Redesigning a minibinder for a monooxygenase

The target is an antibiotic biosynthesis monooxygenase from Gammaproteobacteria.

Target sequence: MITRIFEVEINPVLRTEFEHDFSNLALPATQATEGCLTVSIGKPTQWTPNTYLMISQWESVQSLINFAGENWGEAVIPDAMARYAAAYRVSHFENWPSDMAD

Starting binder sequence: MDLFDLLEAFLRERFDVEVVPFTNGKRVLAATERDGRYTYFVGVNLVGEEEGRRRYTVTIVRLRNPQ

Co-folded model of the target and the binder:
């Protein structure tokens, strides 16, 4: 299982429009992807005032390649939302074995 | 006609349908109920093709729209 972390810095002028589309378009559209197990989004804090987060869990590296392509370190963004991003970062982690939970 | 196109046409009979393209060329269907209460996001994935047979998966996520 692979964790993908997407962080995006958004111009504050666009905050309201972005938050609406992030929760109502990007989130559910990403969830509707083969091999995507979970998706969560996060809002900025005073320590990161304009940075939004999407954390997703994927069945495998192949699932990520199927979603993001061979260059899977790049962002995969709905076309309607591409104009919001000032800067973004994508990183991937292999999940740490958890306690023996269900 | 591919399965994505067939599902789009089928859903348009009873839903308000929008095609959602991504920057990498992938597409997802967004089908909103006529009363606006729910939107179904439908992902169609070709996962195999051999000797004239195609295998797909379809993933559906329902969003309750803000009122």
């Amino acid at each position: 299982m692979i964790t993908r972390i997407f962080e995006v810095e958004i111009n504050p002028v666009l905050r309201t429009e972005f938050e609406h589309d992030f929760s109502n378009l990007a989130l559910p559209a990403t969830q509707a992807t083969e091999g995507c197990l979970t998706v969560s989004i996060g809002k900025p804090t005073q320590w990161t005032p304009n940075t939004y987060l999407m954390i997703s869990q994927w069945e495998s590296v192949q699932s990520l390649i199927n979603f993001a392509g061979e260059n899977w370190g790049e962002a995969v963004i709905p076309d309607a939302m591409a104009r919001y991003a000032a800067a973004y970062r994508v990183s991937h982690f292999e999940n740490w074995p958890s306690d023996m939970a269900d | 006609m591919d399965l994505f196109d067939l599902l789009e046409a089928f859903l348009r009979e009873r839903f308000d349908v929008e095609v959602v393209p991504f920057t990498n060329g992938k597409r997802v269907l967004a089908a909103t109920e006529r009363d606006g209460r729910y939107t179904y996001f439908v992902g169609v994935n070709l996962v195999g093709e051999e000797e004239g047979r195609r295998r797909y998966t379809v993933t559906i996520v329902r969003l309750r729209n803000p009122q």

Every structure and effect on binding described here is a prediction model's estimate, and none has been measured.

What happens when the binder takes Phe41Trp and Gly43Tyr together? The modelled interface deteriorates sharply, and no reliable pose emerges. In the binder's third strand, Phe41 normally rests on the target's helical Leu25, Pro28 and Ala29, while Gly43 just grazes Ala32. Enlarging both may leave too little room for the helix.

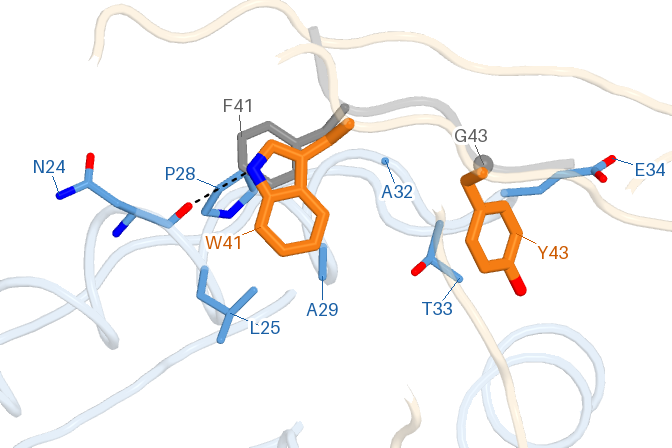
Phe41Trp and Gly43Tyr near target Leu25, Pro28, Ala29 and Ala32, with old side chains gray, new ones orange and target residues blue. Only one of the repeated predictions is pictured each time, with dashes for its possible hydrogen bonds; the description keeps to bonds found in a majority of the models.

How do Phe22His and Phe41Val fare? They rank far worse, again without a settled pose. Binder Phe22, in the first strand, lies against target Ala29, Val76, Ile77 and Pro78. A more polar ring there and a smaller side chain at 41 probably cover these nonpolar surfaces poorly.

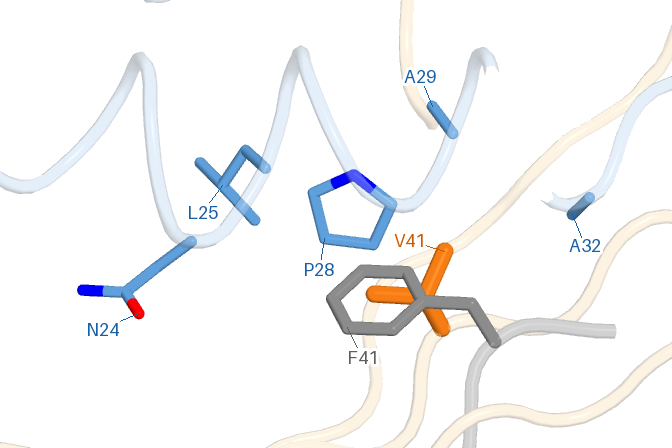
Phe41Val beside target Leu25, Pro28 and Ala29.

What about Asn24Lys with Val28Ile? The pair underperforms badly in silico, and its placement is uncertain. The binder's loop residue Asn24 ordinarily hydrogen-bonds to the backbone of target Phe67 and touches Val76, while its Val28 only brushes Ala29. Lysine may be too long to replace that short amide.

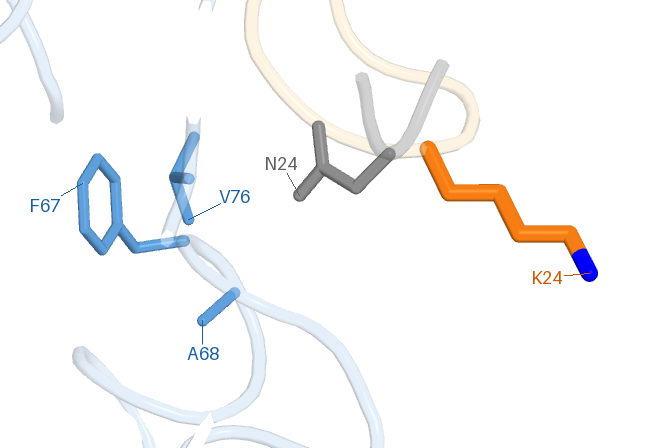
Binder Asn24Lys near target Phe67, Ala68 and Val76.

What do Thr57Ile and Leu63Phe do in the fourth strand? The modelled interface improves, and both enter the baseline, the best design so far. Ile57 gives up threonine's hydrogen bond to target Glu34 but still leans on that residue. Phe63 keeps leucine's contact with target Asn24 and also reaches Pro28. The wider coverage may outweigh the lost bond, though neither mutation is tested alone.

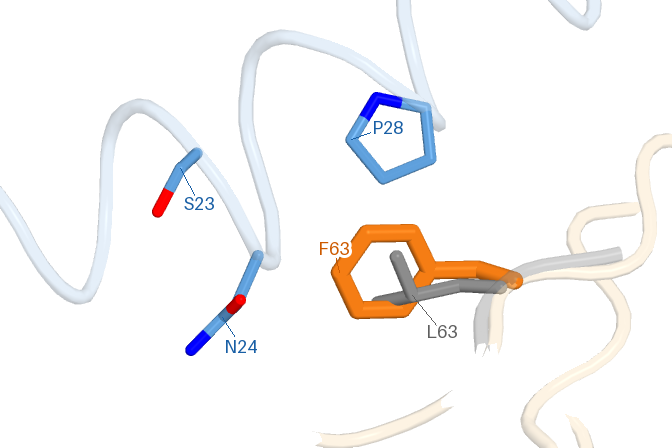
Leu63Phe beside target Ser23, Asn24 and Pro28.

How does this baseline respond to Asn24Arg, Ile57Lys and Pro66Leu? It ranks far worse, with no dependable pose. The round replaces the binder amide that bonds to target Phe67, the isoleucine against Glu34 and a loop proline that touches target Asn24. As before, a long positive side chain at binder position 24 is a suspect, though not the only one.

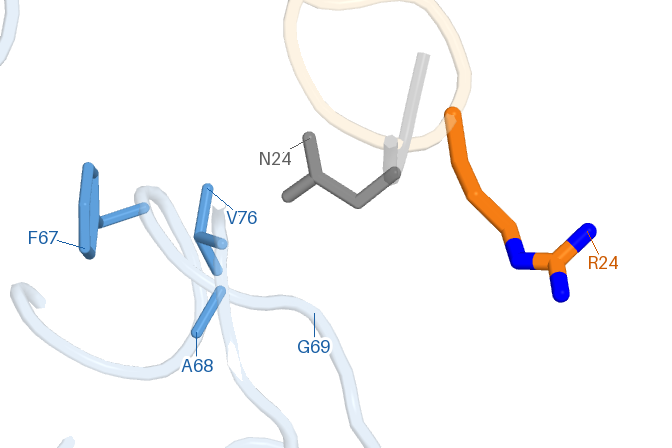
Binder Asn24Arg, overlaid on the earlier pose, near target Phe67, Ala68 and Val76.

Where do Pro21Arg and Phe63Lys leave the design? It outperforms the baseline in silico, so both are carried forward. Arg21 loses proline's packing on target Asp79 but retains the bond between their backbones, and forms no salt bridge. Lys63 still lies along target Asn24 and Pro28 and adds a hydrogen bond to that asparagine. A carbon chain with a polar tip plausibly suits this mixed surface.

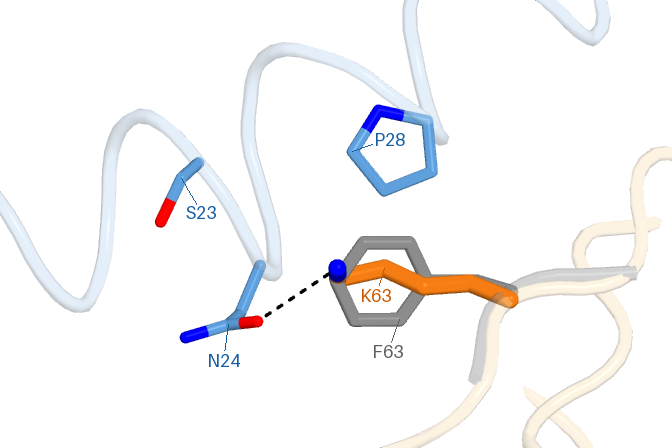
Phe63Lys beside target Ser23, Asn24 and Pro28.

What comes of Arg21Trp and Phe41Ile? The result is far inferior by the score, and the model cannot place the binder with confidence. Arg21 was contacting the target only through its backbone, so the likelier problem is at 41, where branched isoleucine may not match a flat ring against target Leu25, Pro28 and Ala29.

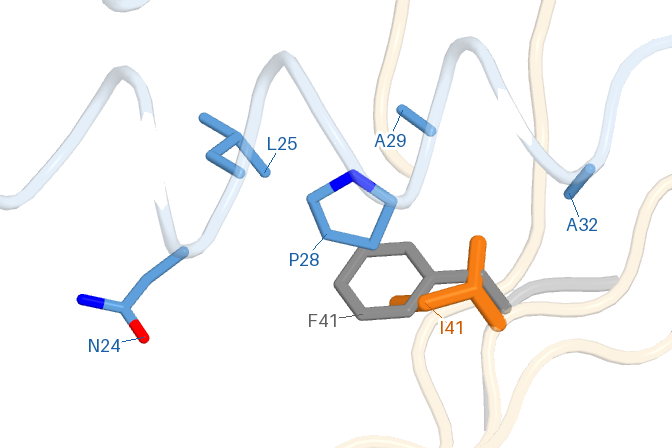
Phe41Ile near target Leu25, Pro28 and Ala29.

What is the effect of Thr23Leu with Val47Leu? They are expected to reduce affinity. Binder Thr23 sits in a loop, where its backbone bonds to target Ile77 and Asp79 and its hydroxyl bonds to the Ile77 backbone. Leucine keeps the backbone bonds and gains packing on Asp79 and Ala82, but has no hydroxyl, and binder Asn24 slips off Val76. Position 47 has no lasting target contact either way, which points to threonine as the loss.

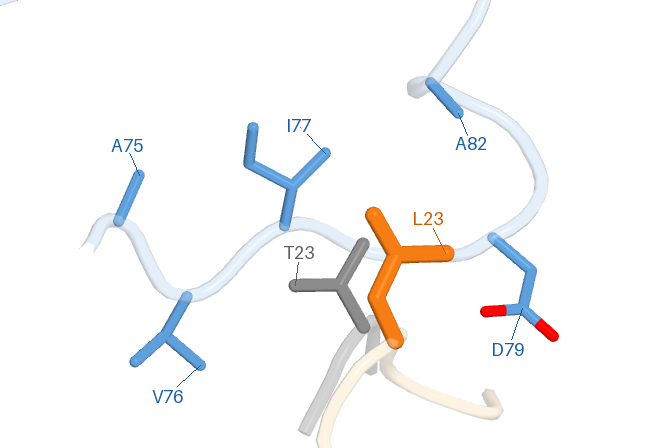
Thr23Leu near target Val76, Ile77, Asp79 and Ala82.

How does the binder handle Phe22Asn and Lys26Gln? The modelled interface deteriorates severely, leaving no trustworthy pose. Lys26, in the second strand, had bonded to the backbone of target Asn66 and lain against Phe67. Glutamine may fall short there, while asparagine at 22 is probably too small and polar for the patch around target Val76 and Pro78.

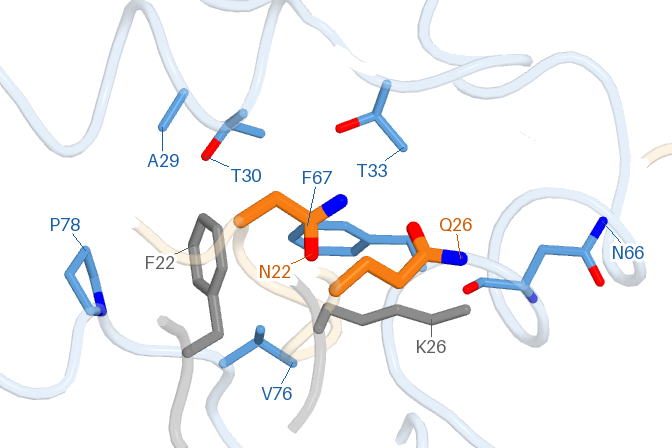
Phe22Asn and Lys26Gln, overlaid on the earlier pose, near target Ala29, Asn66, Phe67, Val76 and Pro78.

And Thr23Phe with Lys26Val? This pair ranks far worse. Like leucine, Phe23 trades the hydroxyl bond for packing on target Asp79 and Ala82. Val26 loses the bond to target Asn66 and scarcely reaches Phe67. Binder Asn24 also leaves Val76, and Pro66 leaves the target's Asn24. Extra nonpolar contact seems a poor exchange for these hydrogen bonds.

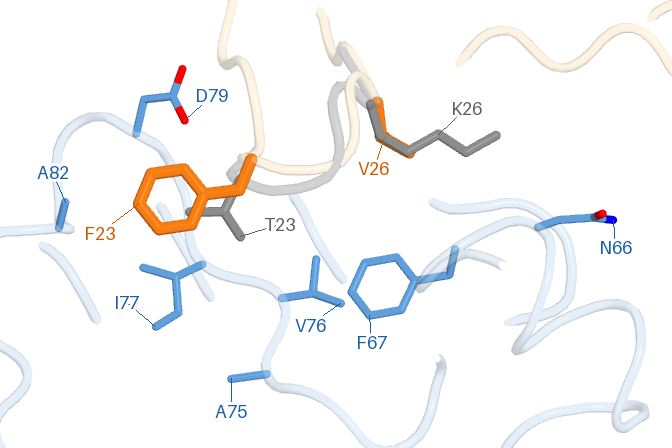
Thr23Phe and Lys26Val near target Asn66, Phe67, Ile77, Asp79 and Ala82.

What follows from Arg21Phe, Val28Leu and Pro66Ile? The design underperforms by a wide margin in silico. Phe21 keeps its backbone bond to target Asp79 and adds packing there, Leu28 touches Ala29 as valine now does, and Ile66 loses proline's contact with target Asn24. These modest shifts do not explain so large a drop.

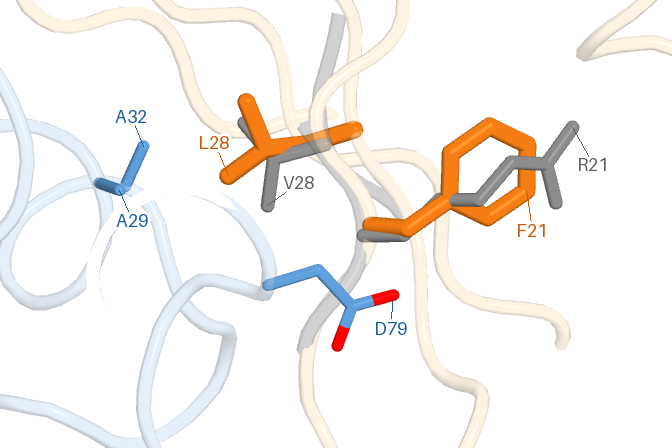
Arg21Phe and Val28Leu near target Ala29, Ala32 and Asp79.

How do Thr23Arg and Val28Ile compare with the baseline? They are expected to reduce affinity greatly. Arg23 retains only the backbone bonds to target Ile77 and Asp79, with no salt bridge to the aspartate. Ile28 merely skims Ala29 and Ala32, while binder Phe22 comes off Ala29 and binder Asn24 off Val76. Threonine may help seat this whole stretch.

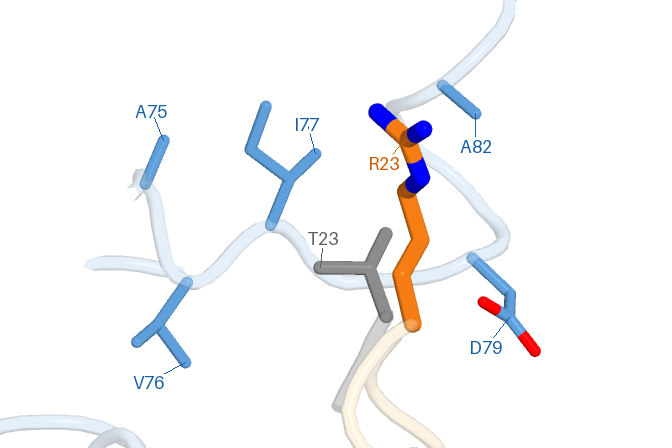
Thr23Arg near target Val76, Ile77 and Asp79.

What do Phe22Gln and Pro66Asp bring? The design ranks far worse and has no well-defined pose. It gives up both the proline beside target Asn24 and the ring against Ala29, Val76, Ile77 and Pro78. Every polar replacement at 22 has ended this way, suggesting a need for a hydrophobic residue, although each came with another mutation.

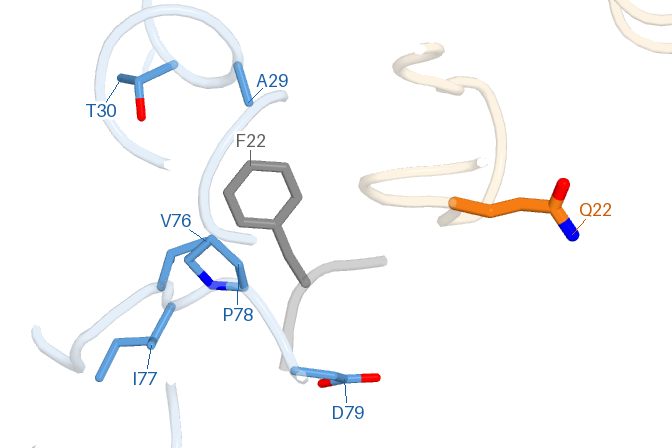
Phe22Gln, overlaid on the earlier pose, near target Ala29, Val76, Ile77 and Pro78.

What happens with Val28Ile, Gly43Asp and Lys63Arg? The combination is inferior by the score. Ile28 stays on target Ala29, and Asp43 gains contact with Thr33 and a bond to the Glu34 backbone. Arg63 keeps Pro28 but leaves target Asn24 for a bond to the Ser23 backbone. Elsewhere, binder Asn45 swaps packing on Glu34 for a new hydrogen bond, and Lys26 loses its bond to Asn66. The losses may outweigh the gains, and an acid near Glu34 could also be unfavorable.

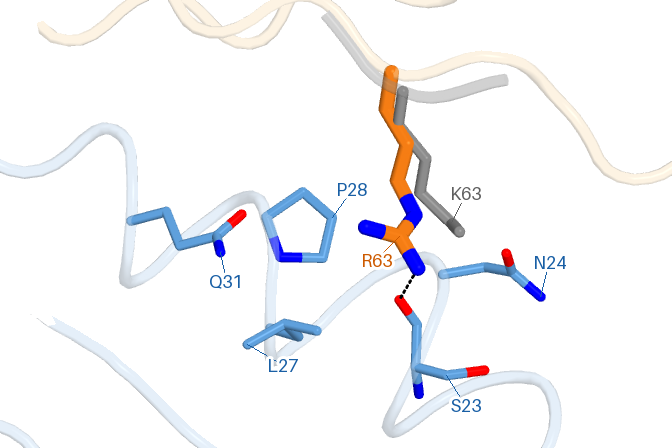
Lys63Arg beside target Ser23, Asn24 and Pro28.

How does Thr23Leu behave alongside Phe41Gln? The pair underperforms heavily in silico, with no convincing pose. Leu23 allowed a pose earlier, so the added damage probably comes from putting a polar amide against target Leu25, Pro28 and Ala29.

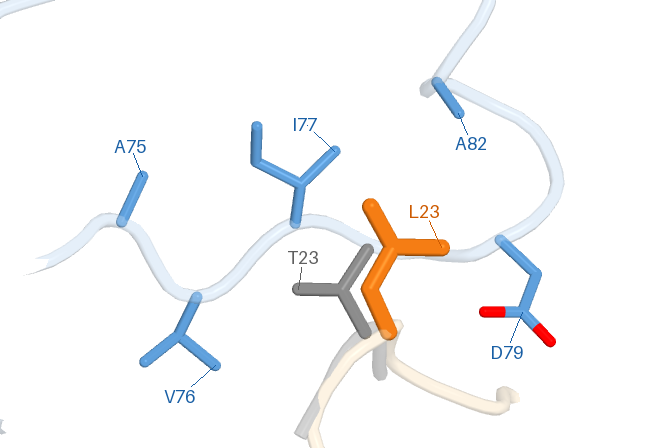
Thr23Leu near target Ile77, Asp79 and Ala82.

What about Gly43Ala, Val58Ile and Val61Leu? The modelled interface deteriorates markedly. Ala43 only grazes target Ala32 and Thr33, and position 58 still has no stable target contact. Leu61, in the fourth strand, adds Pro28 to valine's contacts with Gln31 and Ala32, while binder Thr59 trades packing on Ala32 for a bond to its backbone. Crowding is possible, but the contacts offer no clear explanation.

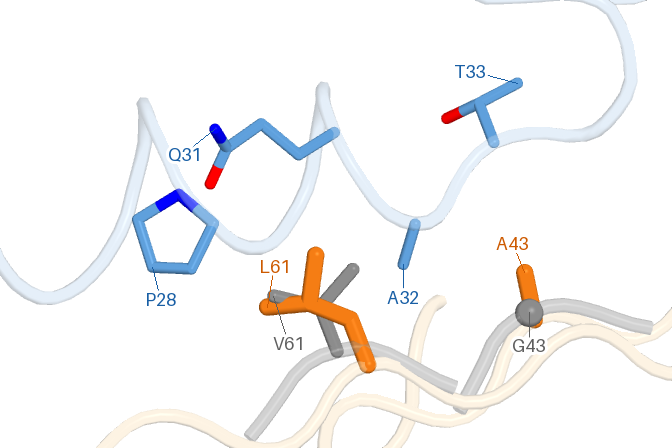
Val61Leu and Gly43Ala near target Pro28, Gln31, Ala32 and Thr33.

What do Lys26Arg, Asn45Arg and Thr59Val do? They are expected to enhance affinity, and all join the baseline. Arg26 stays on target Phe67 but exchanges the Asn66 bond for bonds to Thr33 and the Ala32 backbone. Arg45, in the third strand, replaces asparagine's packing and backbone bond at Glu34 with a salt bridge, and touches Asn66. Val59 extends its packing from Ala32 to Thr33 and Glu34. Together they appear to complement this target loop in charge and shape, though their separate shares are unknown.

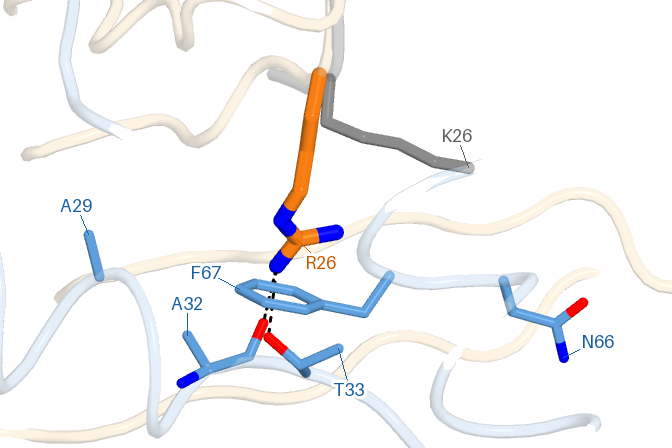
Lys26Arg near target Ala32, Thr33, Asn66 and Phe67.

This design is the best overall. It carries Pro21Arg, Lys26Arg, Asn45Arg, Thr57Ile, Thr59Val and Leu63Lys, ranks far better than the start and has a confidently predicted interface.

Final binder sequence: MDLFDLLEAFLRERFDVEVVRFTNGRRVLAATERDGRYTYFVGVRLVGEEEGRRRYIVVIVRKRNPQ

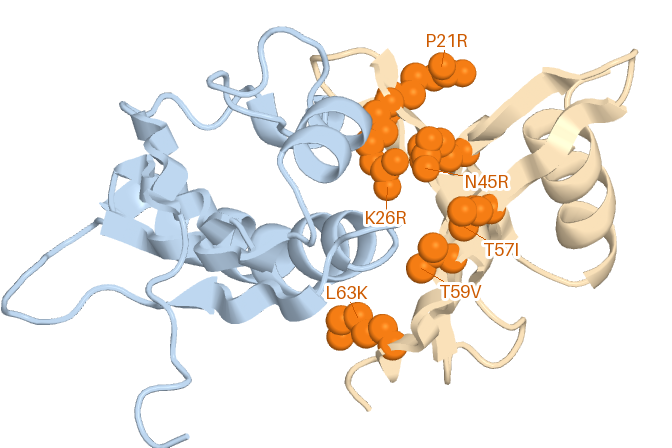
The final complex, with the target pale blue, the binder pale orange and side chains that differ from the start shown as orange spheres.

So what does this target want? The predictions favor a hydrophobic center, with binder Phe22 against target Ala29 and Val76 through Pro78, and Phe41 against Leu25, Pro28 and Ala29. Beside it, they favor backbone bonds from binder positions 21 and 23 to the target's Ile77 and Asp79, supported by the short polar side chains of Thr23 and Asn24. Around the target's Ala32 to Glu34 loop, the preferred binder has arginines at 26 and 45 and branched nonpolar residues at 57 and 59, while Lys63 suits target Asn24 and Pro28.

The predictions argue against replacing either central phenylalanine, enlarging 23 or 24, or shortening 26. Extra bulk at 28, 43 or 61 and replacements of Pro66 also appear only in designs that rank worse. Since mutations always came in groups, these preferences are inferences about each position.